# Editing a minibinder against a peptidase S26 domain-containing protein

The target is a peptidase S26 domain-containing protein, and the sequence used here may cover just one domain of it.

Target sequence: MALALTLIAGSLIALSVHQKVPAVVYNPSASAPLGYYRTLPATPLKWGDWVLVEAPDFARRLADSRGYLPANVPMIKAVAALAGDRICADGNRITINGTVAAVRLRIDHRGRPLPWWTGCRTLTNGEIFVLNRAAPSSFDGRYFGPMSRQSVLARLVHL

Starting minibinder, 63 residues: MYNGKSVEQLAEITARNPKTHAKALYGEKYANSEEPIAFLTEEEFKIFKKVMERVKKELAAEQ

Co-folded model of the target and the binder:
Amino acid sequence: MALALTLIAGSLIALSVHQKVPAVVYNPSASAPLGYYRTLPATPLKWGDWVLVEAPDFARRLADSRGYLPANVPMIKAVAALAGDRICADGNRITINGTVAAVRLRIDHRGRPLPWWTGCRTLTNGEIFVLNRAAPSSFDGRYFGPMSRQSVLARLVHL
Amino acid sequence: MYNGKSVEQLAEITARNPKTHAKALYGEKYANSEEPIAFLTEEEFKIFKKVMERVKKELAAEQ
Repeated sequence: MALALTLIAGSLIALSVHQKVPAVVYNPSASAPLGYYRTLPATPLKWGDWVLVEAPDFARRLADSRGYLPANVPMIKAVAALAGDRICADGNRITINGTVAAVRLRIDHRGRPLPWWTGCRTLTNGEIFVLNRAAPSSFDGRYFGPMSRQSVLARLVHL
Repeated sequence: MYNGKSVEQLAEITARNPKTHAKALYGEKYANSEEPIAFLTEEEFKIFKKVMERVKKELAAEQ
């Protein structure tokens, strides 16, 4: 009796400590497909996968200060580019391997300046670029550039 | 807990008007969030889905 209760309690604590990612995420907005997503391990990733990502620190702080999203809340984004892909930002256009992938704006809905990067990069192993292509106002890689693969908390499958 | 609300309360609020989900989940500062995702445990998912479906059915029946 006592040993069995100890093992059960220990197992629950271990599961709690190891669970860093929710089982399911719910999206009520058109920024990504509506509804429920099952979380899965973050590897392997492929172009077009939906992912739960932690934006770069500066982007999280900006999003929080402007009321886009609390700093500690990750985002649902789509994998748009991976290692070997060339991304470029020139003016309002974001290209991936020479093809226009997104358009960006200088200011948000309230007239406040959005982050702006320029130039071209070929992504290395351990880098990822995310865009919600169908969402013109998405706060994503068009504004904050590529990020570490380690920022991907989970791969998401729409239910 | 979801900004002081149970998972059932969050589901009911969201089902009645999805535009209020962000405010319910994160508070007034983030009421206009374009990315107001909710994080659910397996048990919370079962409850959230059940409440969402029930309330939507009730609203449809009121037509």

The site is built around a target strand running from A23 to N27. On one side lie target Y36, R38 and L159. On the other, a loop carrying target L69, P70 and V73 offers a nonpolar surface between the charges of D64 and K77, with target serines S29, S31 and S137 nearby. The starting binder pairs a short strand with the target strand and covers the flanks with helices and a loop. Both chains have a tyrosine at position 26, and every edit is on the binder.

The structures and outcomes are all predictions, with no measured affinities behind them. Each round starts from the best design so far, called the template.

## Round 1: T20→G

Binder T20 sits in the second helix and has no steady contact with the target. The edit to glycine is computed to be neutral, and the template stays. G20 makes no steady contact either. Glycine tends to weaken helices, but any such cost appears small here.

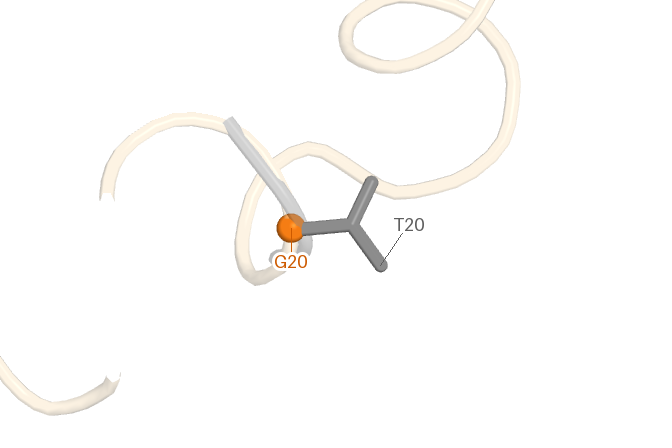
T20→G, with the old side chain in gray and the new one in orange; target residues would be blue, but none is close enough to draw. Here and below, any dashes link polar atoms that lie close in one sampled model; the text counts only contacts that most of the models share.

## Round 2: P36→A

Binder P36, in the loop leading into the strand, rests against target P28. Alanine is computed to be favorable, and P36→A enters the template.

A36 gives up that packing and forms a hydrogen bond from its backbone to target S29, which binder E34 stops bonding. Binder E35 also gains a hydrogen bond to target S31. Removing the proline ring frees a backbone NH and relaxes the chain, which may let the loop fit the serines better.

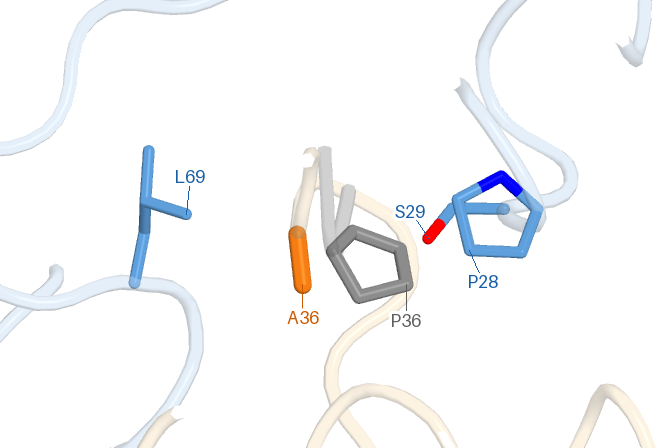
P36→A beside target P28, S29 and L69.

## Round 3: Y26→F and Y30→V

Binder Y26, in the second helix, lies against target P70 and V73. Binder Y30, in the loop, hydrogen-bonds to target D64 and covers G67, L69 and P70. Together the edits are computed to be strongly unfavorable, and neither is kept.

The variant cannot be placed reliably on the target, so its contacts are unknown. Losing both hydroxyls and the ring at position 30 plausibly loosens the hold around target P70, though the two effects cannot be separated.

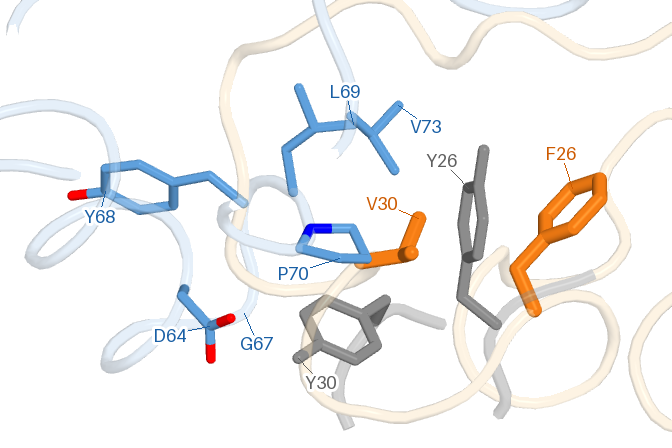
Y26→F and Y30→V, laid onto the template's pose, with target D64, L69, P70 and V73.

## Round 4: E35→K

Binder E35, in the loop, forms a salt bridge with target K77, touches L69, and hydrogen-bonds to S31 and the backbone of F139. The charge reversal is computed to be strongly unfavorable, so the template keeps glutamate.

K35 still touches target L69, but the polar contacts are gone and its positive charge sits near target K77. Trading attraction for repulsion is the likely cause.

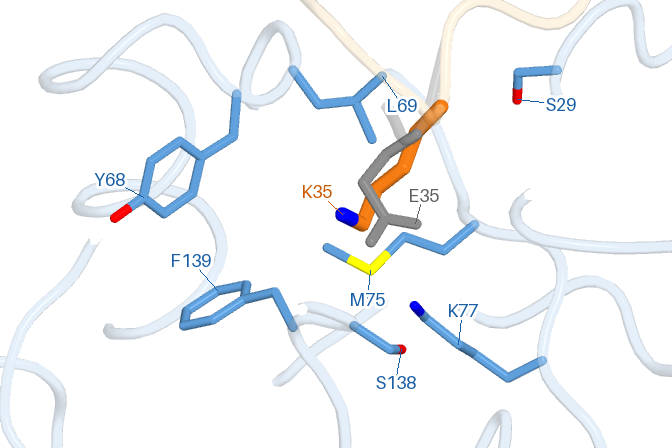
E35→K among target L69, M75, K77 and F139.

## Round 5: Y26→V and K29→R

Binder Y26 contacts target P70 and V73. Binder K29, in the loop, forms a salt bridge with target D64, hydrogen-bonds to its backbone and leans on S65. The computed result is strongly unfavorable, and the pair is dropped.

R29 preserves the links to target D64 but leaves S65, while V26 reaches only target P70. Valine may be too short to cover this nonpolar patch, although this round does not isolate it.

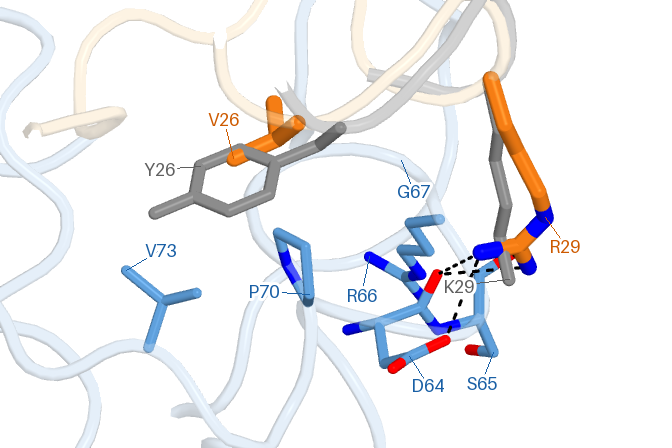
Y26→V and K29→R with target D64, S65, P70 and V73.

## Round 6: K29→E and E35→P

Both binder loop residues hold salt bridges, K29 with target D64 and E35 with target K77. Replacing them is computed to be unfavorable by a wide margin, leaving the template unchanged.

E29 only grazes target G67, and P35 retains just the packing against target L69. Binder E34 and A36 also lose hydrogen bonds to the target serines. The missing charge pairs and a loop constrained by proline could each contribute.

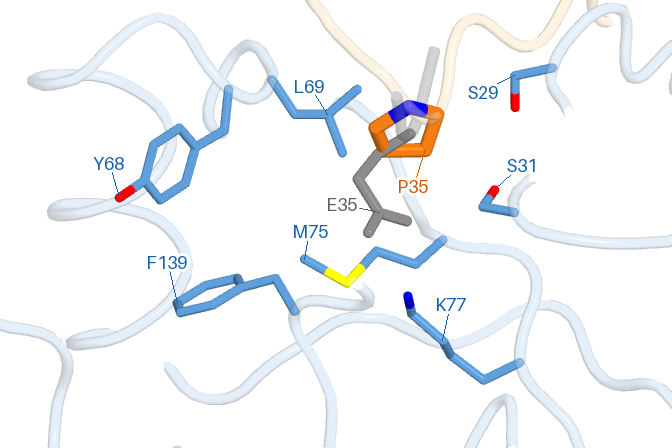
E35→P near target S31, L69, K77 and F139.

## Round 7: Y26→V and E34→T

Binder Y26 spans target P70 and V73, while binder E34, in the loop, bonds to target S31 through its backbone and also hydrogen-bonds to S137. This combination is computed to be unfavorable and is not carried forward.

T34 keeps the backbone bonds to target S31 and touches A30, but loses S137. V26 again falls short of target V73. That repeated loss suggests a larger side chain suits binder position 26, though valine is again paired with another edit.

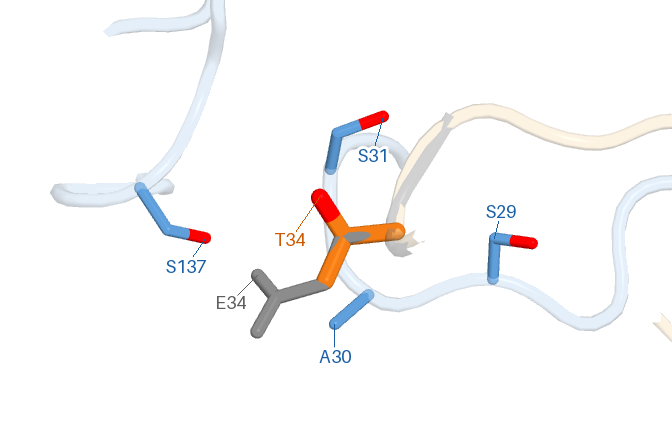
E34→T with target S29, A30, S31 and S137.

## Round 8: Q9→E

Binder Q9, in the first helix, has no lasting contact with the target. Glutamate makes essentially no computed difference, and the template stands. E9 also stays off the target, which probably explains why the added charge matters little.

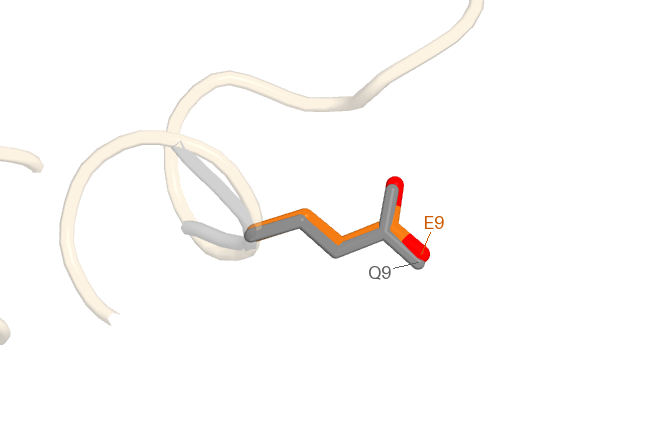
Q9→E, with no target residue near enough to be drawn.

## Round 9: L40→K

Binder L40, in the strand, forms backbone hydrogen bonds with target A23 and V24 and packs against V24. Lysine is computed to be strongly unfavorable and is discarded.

K40 holds on to target V24 but loses the bond to A23. Binder F39 also comes away from target V73, and binder M52 from target Y26. A charge on this largely nonpolar surface may disturb both the strand pairing and the packing around it.

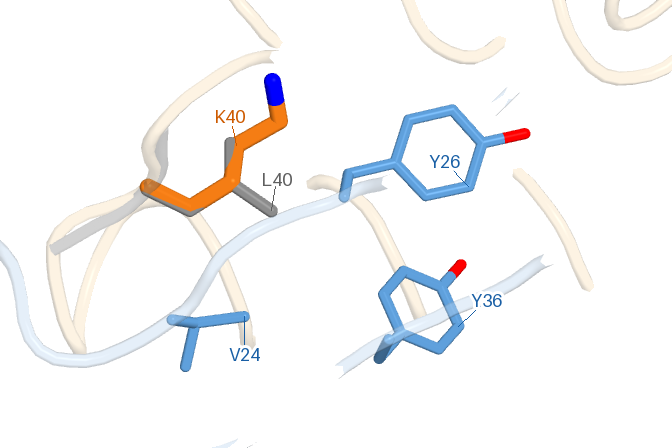
L40→K next to target V24, Y26 and Y36.

## Round 10: F39→P

Binder F39, also in the strand, contacts target P22, V25, L52, V73 and P74. Proline here is computed to be favorable, so F39→P joins the template.

P39 touches only target P22, but other binder residues gain packing: I37 against target P74, L40 against target Y36, and Y30 against target D64. Proline may fix the short strand in a shape that seats its neighbors better. A large side chain with broad contact is therefore not always the preferred one.

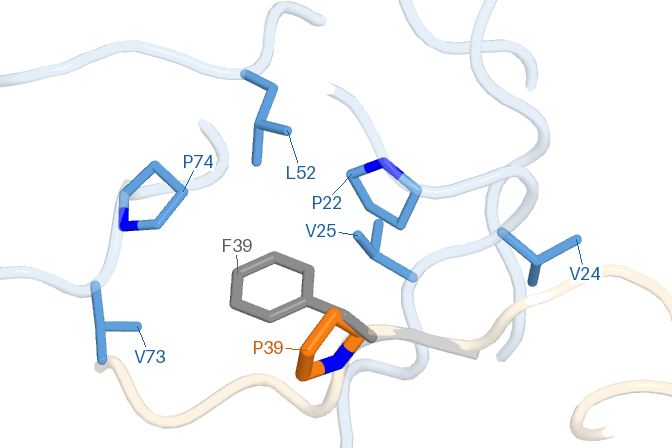
F39→P with target P22, V25, L52, V73 and P74.

## Round 11: H21→L and E35→D

Binder H21, in the second helix, lies against target Y26 and P28. Binder E35 pairs with target K77 and also contacts S31, L69 and F139. The two edits are computed to be favorable, and both pass into the template.

L21 touches the same residues as the histidine. D35 keeps target K77 and L69 and adds M75, while losing the hydrogen bonds to S31 and F139. The bond to target S29 moves from binder A36 back to E34. Leucine may better match the two target rings, or the shorter acid may fit more snugly; neither edit can take the credit alone.

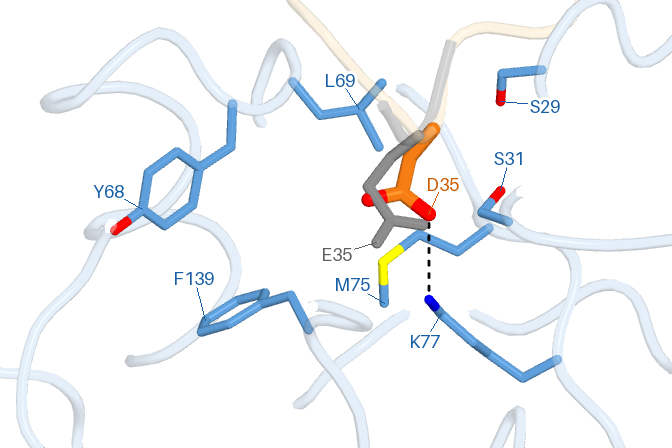
E35→D among target S31, L69, M75, K77 and F139.

## Round 12: E34→K and L40→K

Binder E34 hydrogen-bonds to target S29, S31 and S137. Binder L40 pairs with the target strand and now packs against both V24 and Y36. With two lysines, the design is computed to be strongly unfavorable, and the template is retained.

No dependable bound arrangement emerges from which to read contacts. L40→K was damaging by itself in round 9 and may be enough to explain this, leaving the effect of E34→K unknown.

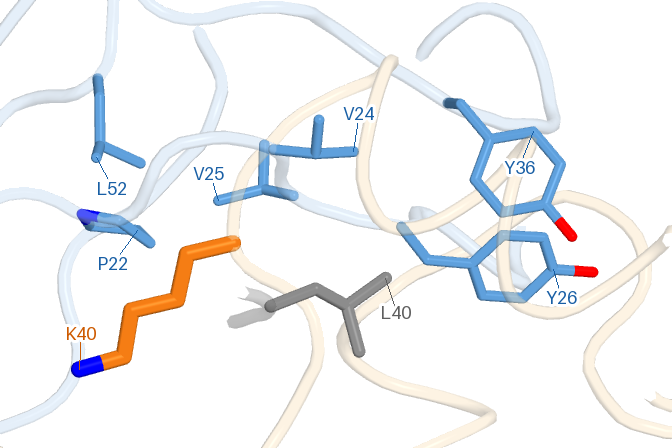
L40→K, laid onto the template's pose, near target V24, Y26 and Y36.

## Round 13: D35→V

Binder D35 makes the salt bridge to target K77 and rests against L69 and M75. Valine is computed to be unfavorable, so aspartate stays.

V35 only brushes target S29, Y68 and L69, and the salt bridge is gone. Taken with the lysine and proline variants, this suggests that a negative charge facing target K77 is the main contribution of the position.

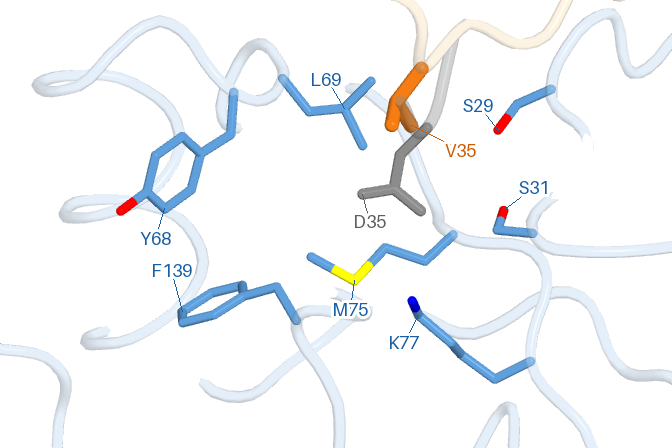
D35→V with target S29, Y68, L69, M75 and K77.

## Round 14: K49→Q

Binder K49, in the third helix, leans on target Y36. The computed effect of glutamine is neutral, and it is not adopted. Q49 makes the same contact, so the positive charge seems dispensable for this packing.

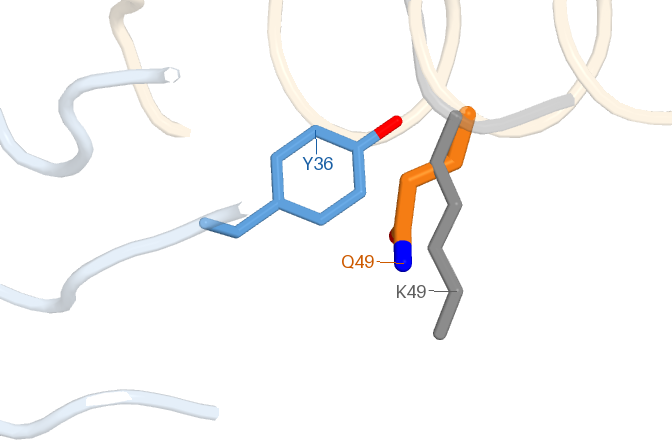
K49→Q beside target Y36.

## Round 15: A38→G

Binder A38, in the strand, pairs backbone to backbone with target Y26. Removing its methyl group is computed to be strongly unfavorable, and the template keeps alanine.

G38 makes the same backbone bond, and the only loss is the packing of binder Y30 against target D64. The contacts do not explain so large an effect. One possibility is that glycine's flexibility makes the strand harder to hold in shape.

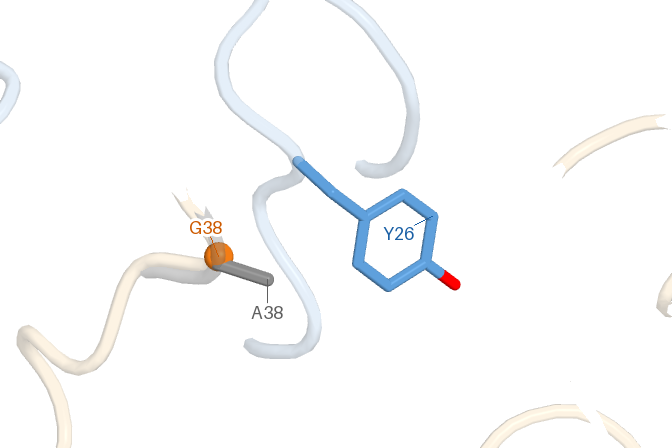
A38→G beside target Y26.

## Round 16: D35→E and A38→N

Binder D35 contacts target K77, L69 and M75, and binder A38 bonds to the backbone of target Y26. This pair is computed to be unfavorable and is set aside.

E35 keeps the salt bridge and exchanges target M75 for F139. N38 keeps the backbone bond, but binder L40 loses target Y36 and binder Y30 no longer packs against target D64. Asparagine may suit the strand less well than alanine, or the longer acid may undo part of the gain of round 11.

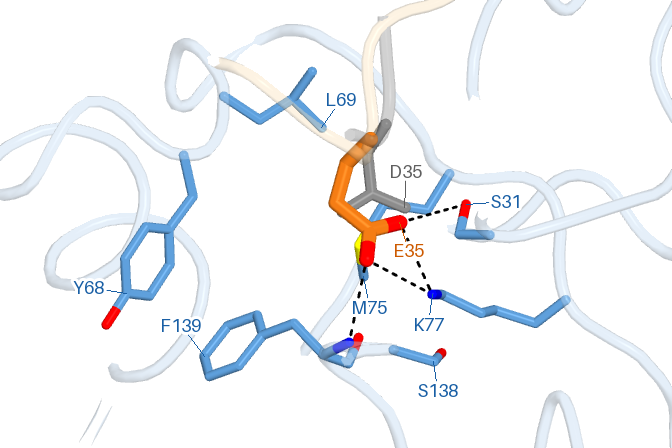
D35→E among target L69, M75, K77 and F139.

## Round 17: K29→R

Binder K29 engages both the charge and the backbone of target D64 and touches G67. Arginine alone is computed to be neutral, and lysine remains in the template.

R29 hydrogen-bonds to the backbones of target D64 and S65, which may make up for the salt bridge it loses. This points toward Y26→V as the costly edit in round 5, although the template has changed since then.

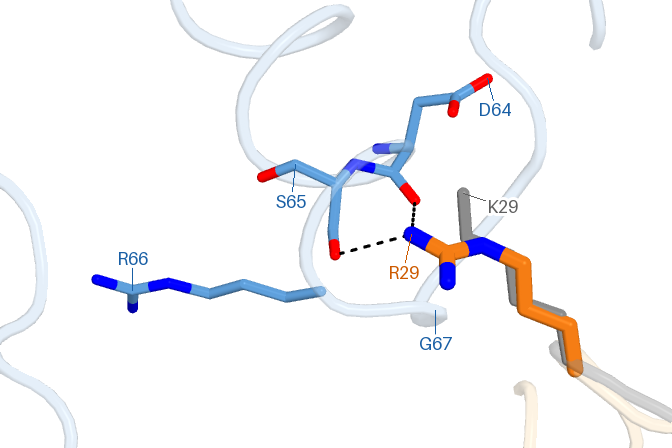
K29→R with target D64, S65, R66 and G67.

## Round 18: L21→K and L40→V

Binder L21 covers target Y26 and P28, while binder L40 sits against target V24 and Y36. Replacing both leucines is computed to be strongly unfavorable, and neither edit is kept.

The placement of this variant is too uncertain to assign contacts. Lysine would bring a charge to a nonpolar patch, and valine may be too short to reach target Y36. Either or both could be responsible.

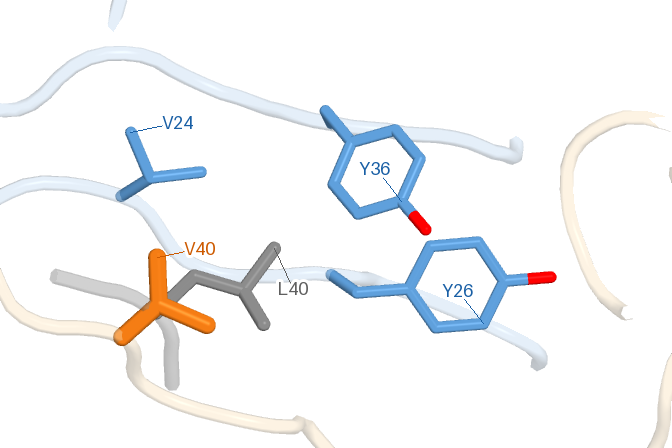
L40→V, laid onto the template's pose, with target V24, Y26 and Y36.

## Round 19: A36→S and F48→L

Binder A36 now only skims target Y26, N27, P28 and L69. Binder F48, in the third helix, packs against target Y26 and Y36. The computed outcome is strongly unfavorable, so the template does not change.

S36 adds a hydrogen bond to target S29, and L48 still touches both tyrosines, so the contacts offer no clear explanation. Leucine may fill the space less well than an aromatic ring, or serine may unsettle the loop.

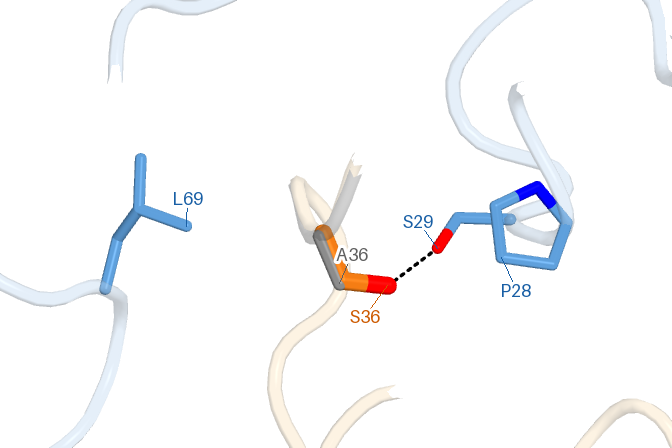
A36→S beside target P28, S29 and L69.

## The final template

The best design is the one from round 11, carrying H21→L, E35→D, P36→A and F39→P. It is computed to be far more favorable than the start, and its interface is predicted with confidence.

Final sequence: MYNGKSVEQLAEITARNPKTLAKALYGEKYANSEDAIAPLTEEEFKIFKKVMERVKKELAAEQ

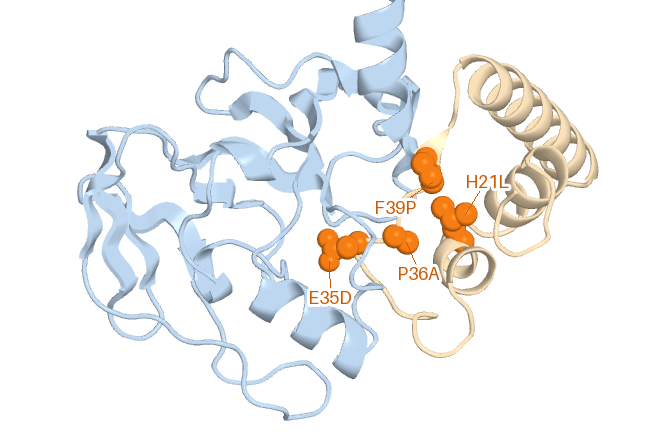
The whole final complex, with the target in pale blue, the binder in pale orange and the side chains that differ from the start as orange spheres.

## What the predictions favor against this target

At the center, the predictions favor a short, well-ordered binder strand whose positions 38 and 40 pair with the backbone of target A23, V24 and Y26. Alanine at 38, proline at 39 and leucine at 40 make the best combination tried. Nonpolar binder side chains surround it: L21 on target Y26 and P28, I37 on target V25 and I76, and F45 and F48 around target Y36. Binder I37 and F45 are never edited, so their roles rest on modelled contacts alone.

In the binder loop, the predictions favor an acid at 35 facing target K77, alanine over proline at 36, and a backbone free to bond with target S29 and S31. Lysine or arginine serves at binder 29 near target D64, and tyrosines at binder 26 and 30 cover the patch around target L69 and P70. Binder positions 9, 20 and 49 tolerate the substitutions tried.

The clearest things to avoid in the binder are lysine or valine at 35, glycine at 38 and lysine at 40, each computed to be unfavorable alone. Smaller side chains at 26, 30, 40 or 48, lysine at 21 and an acid at 29 also look risky, though that evidence comes only from paired edits.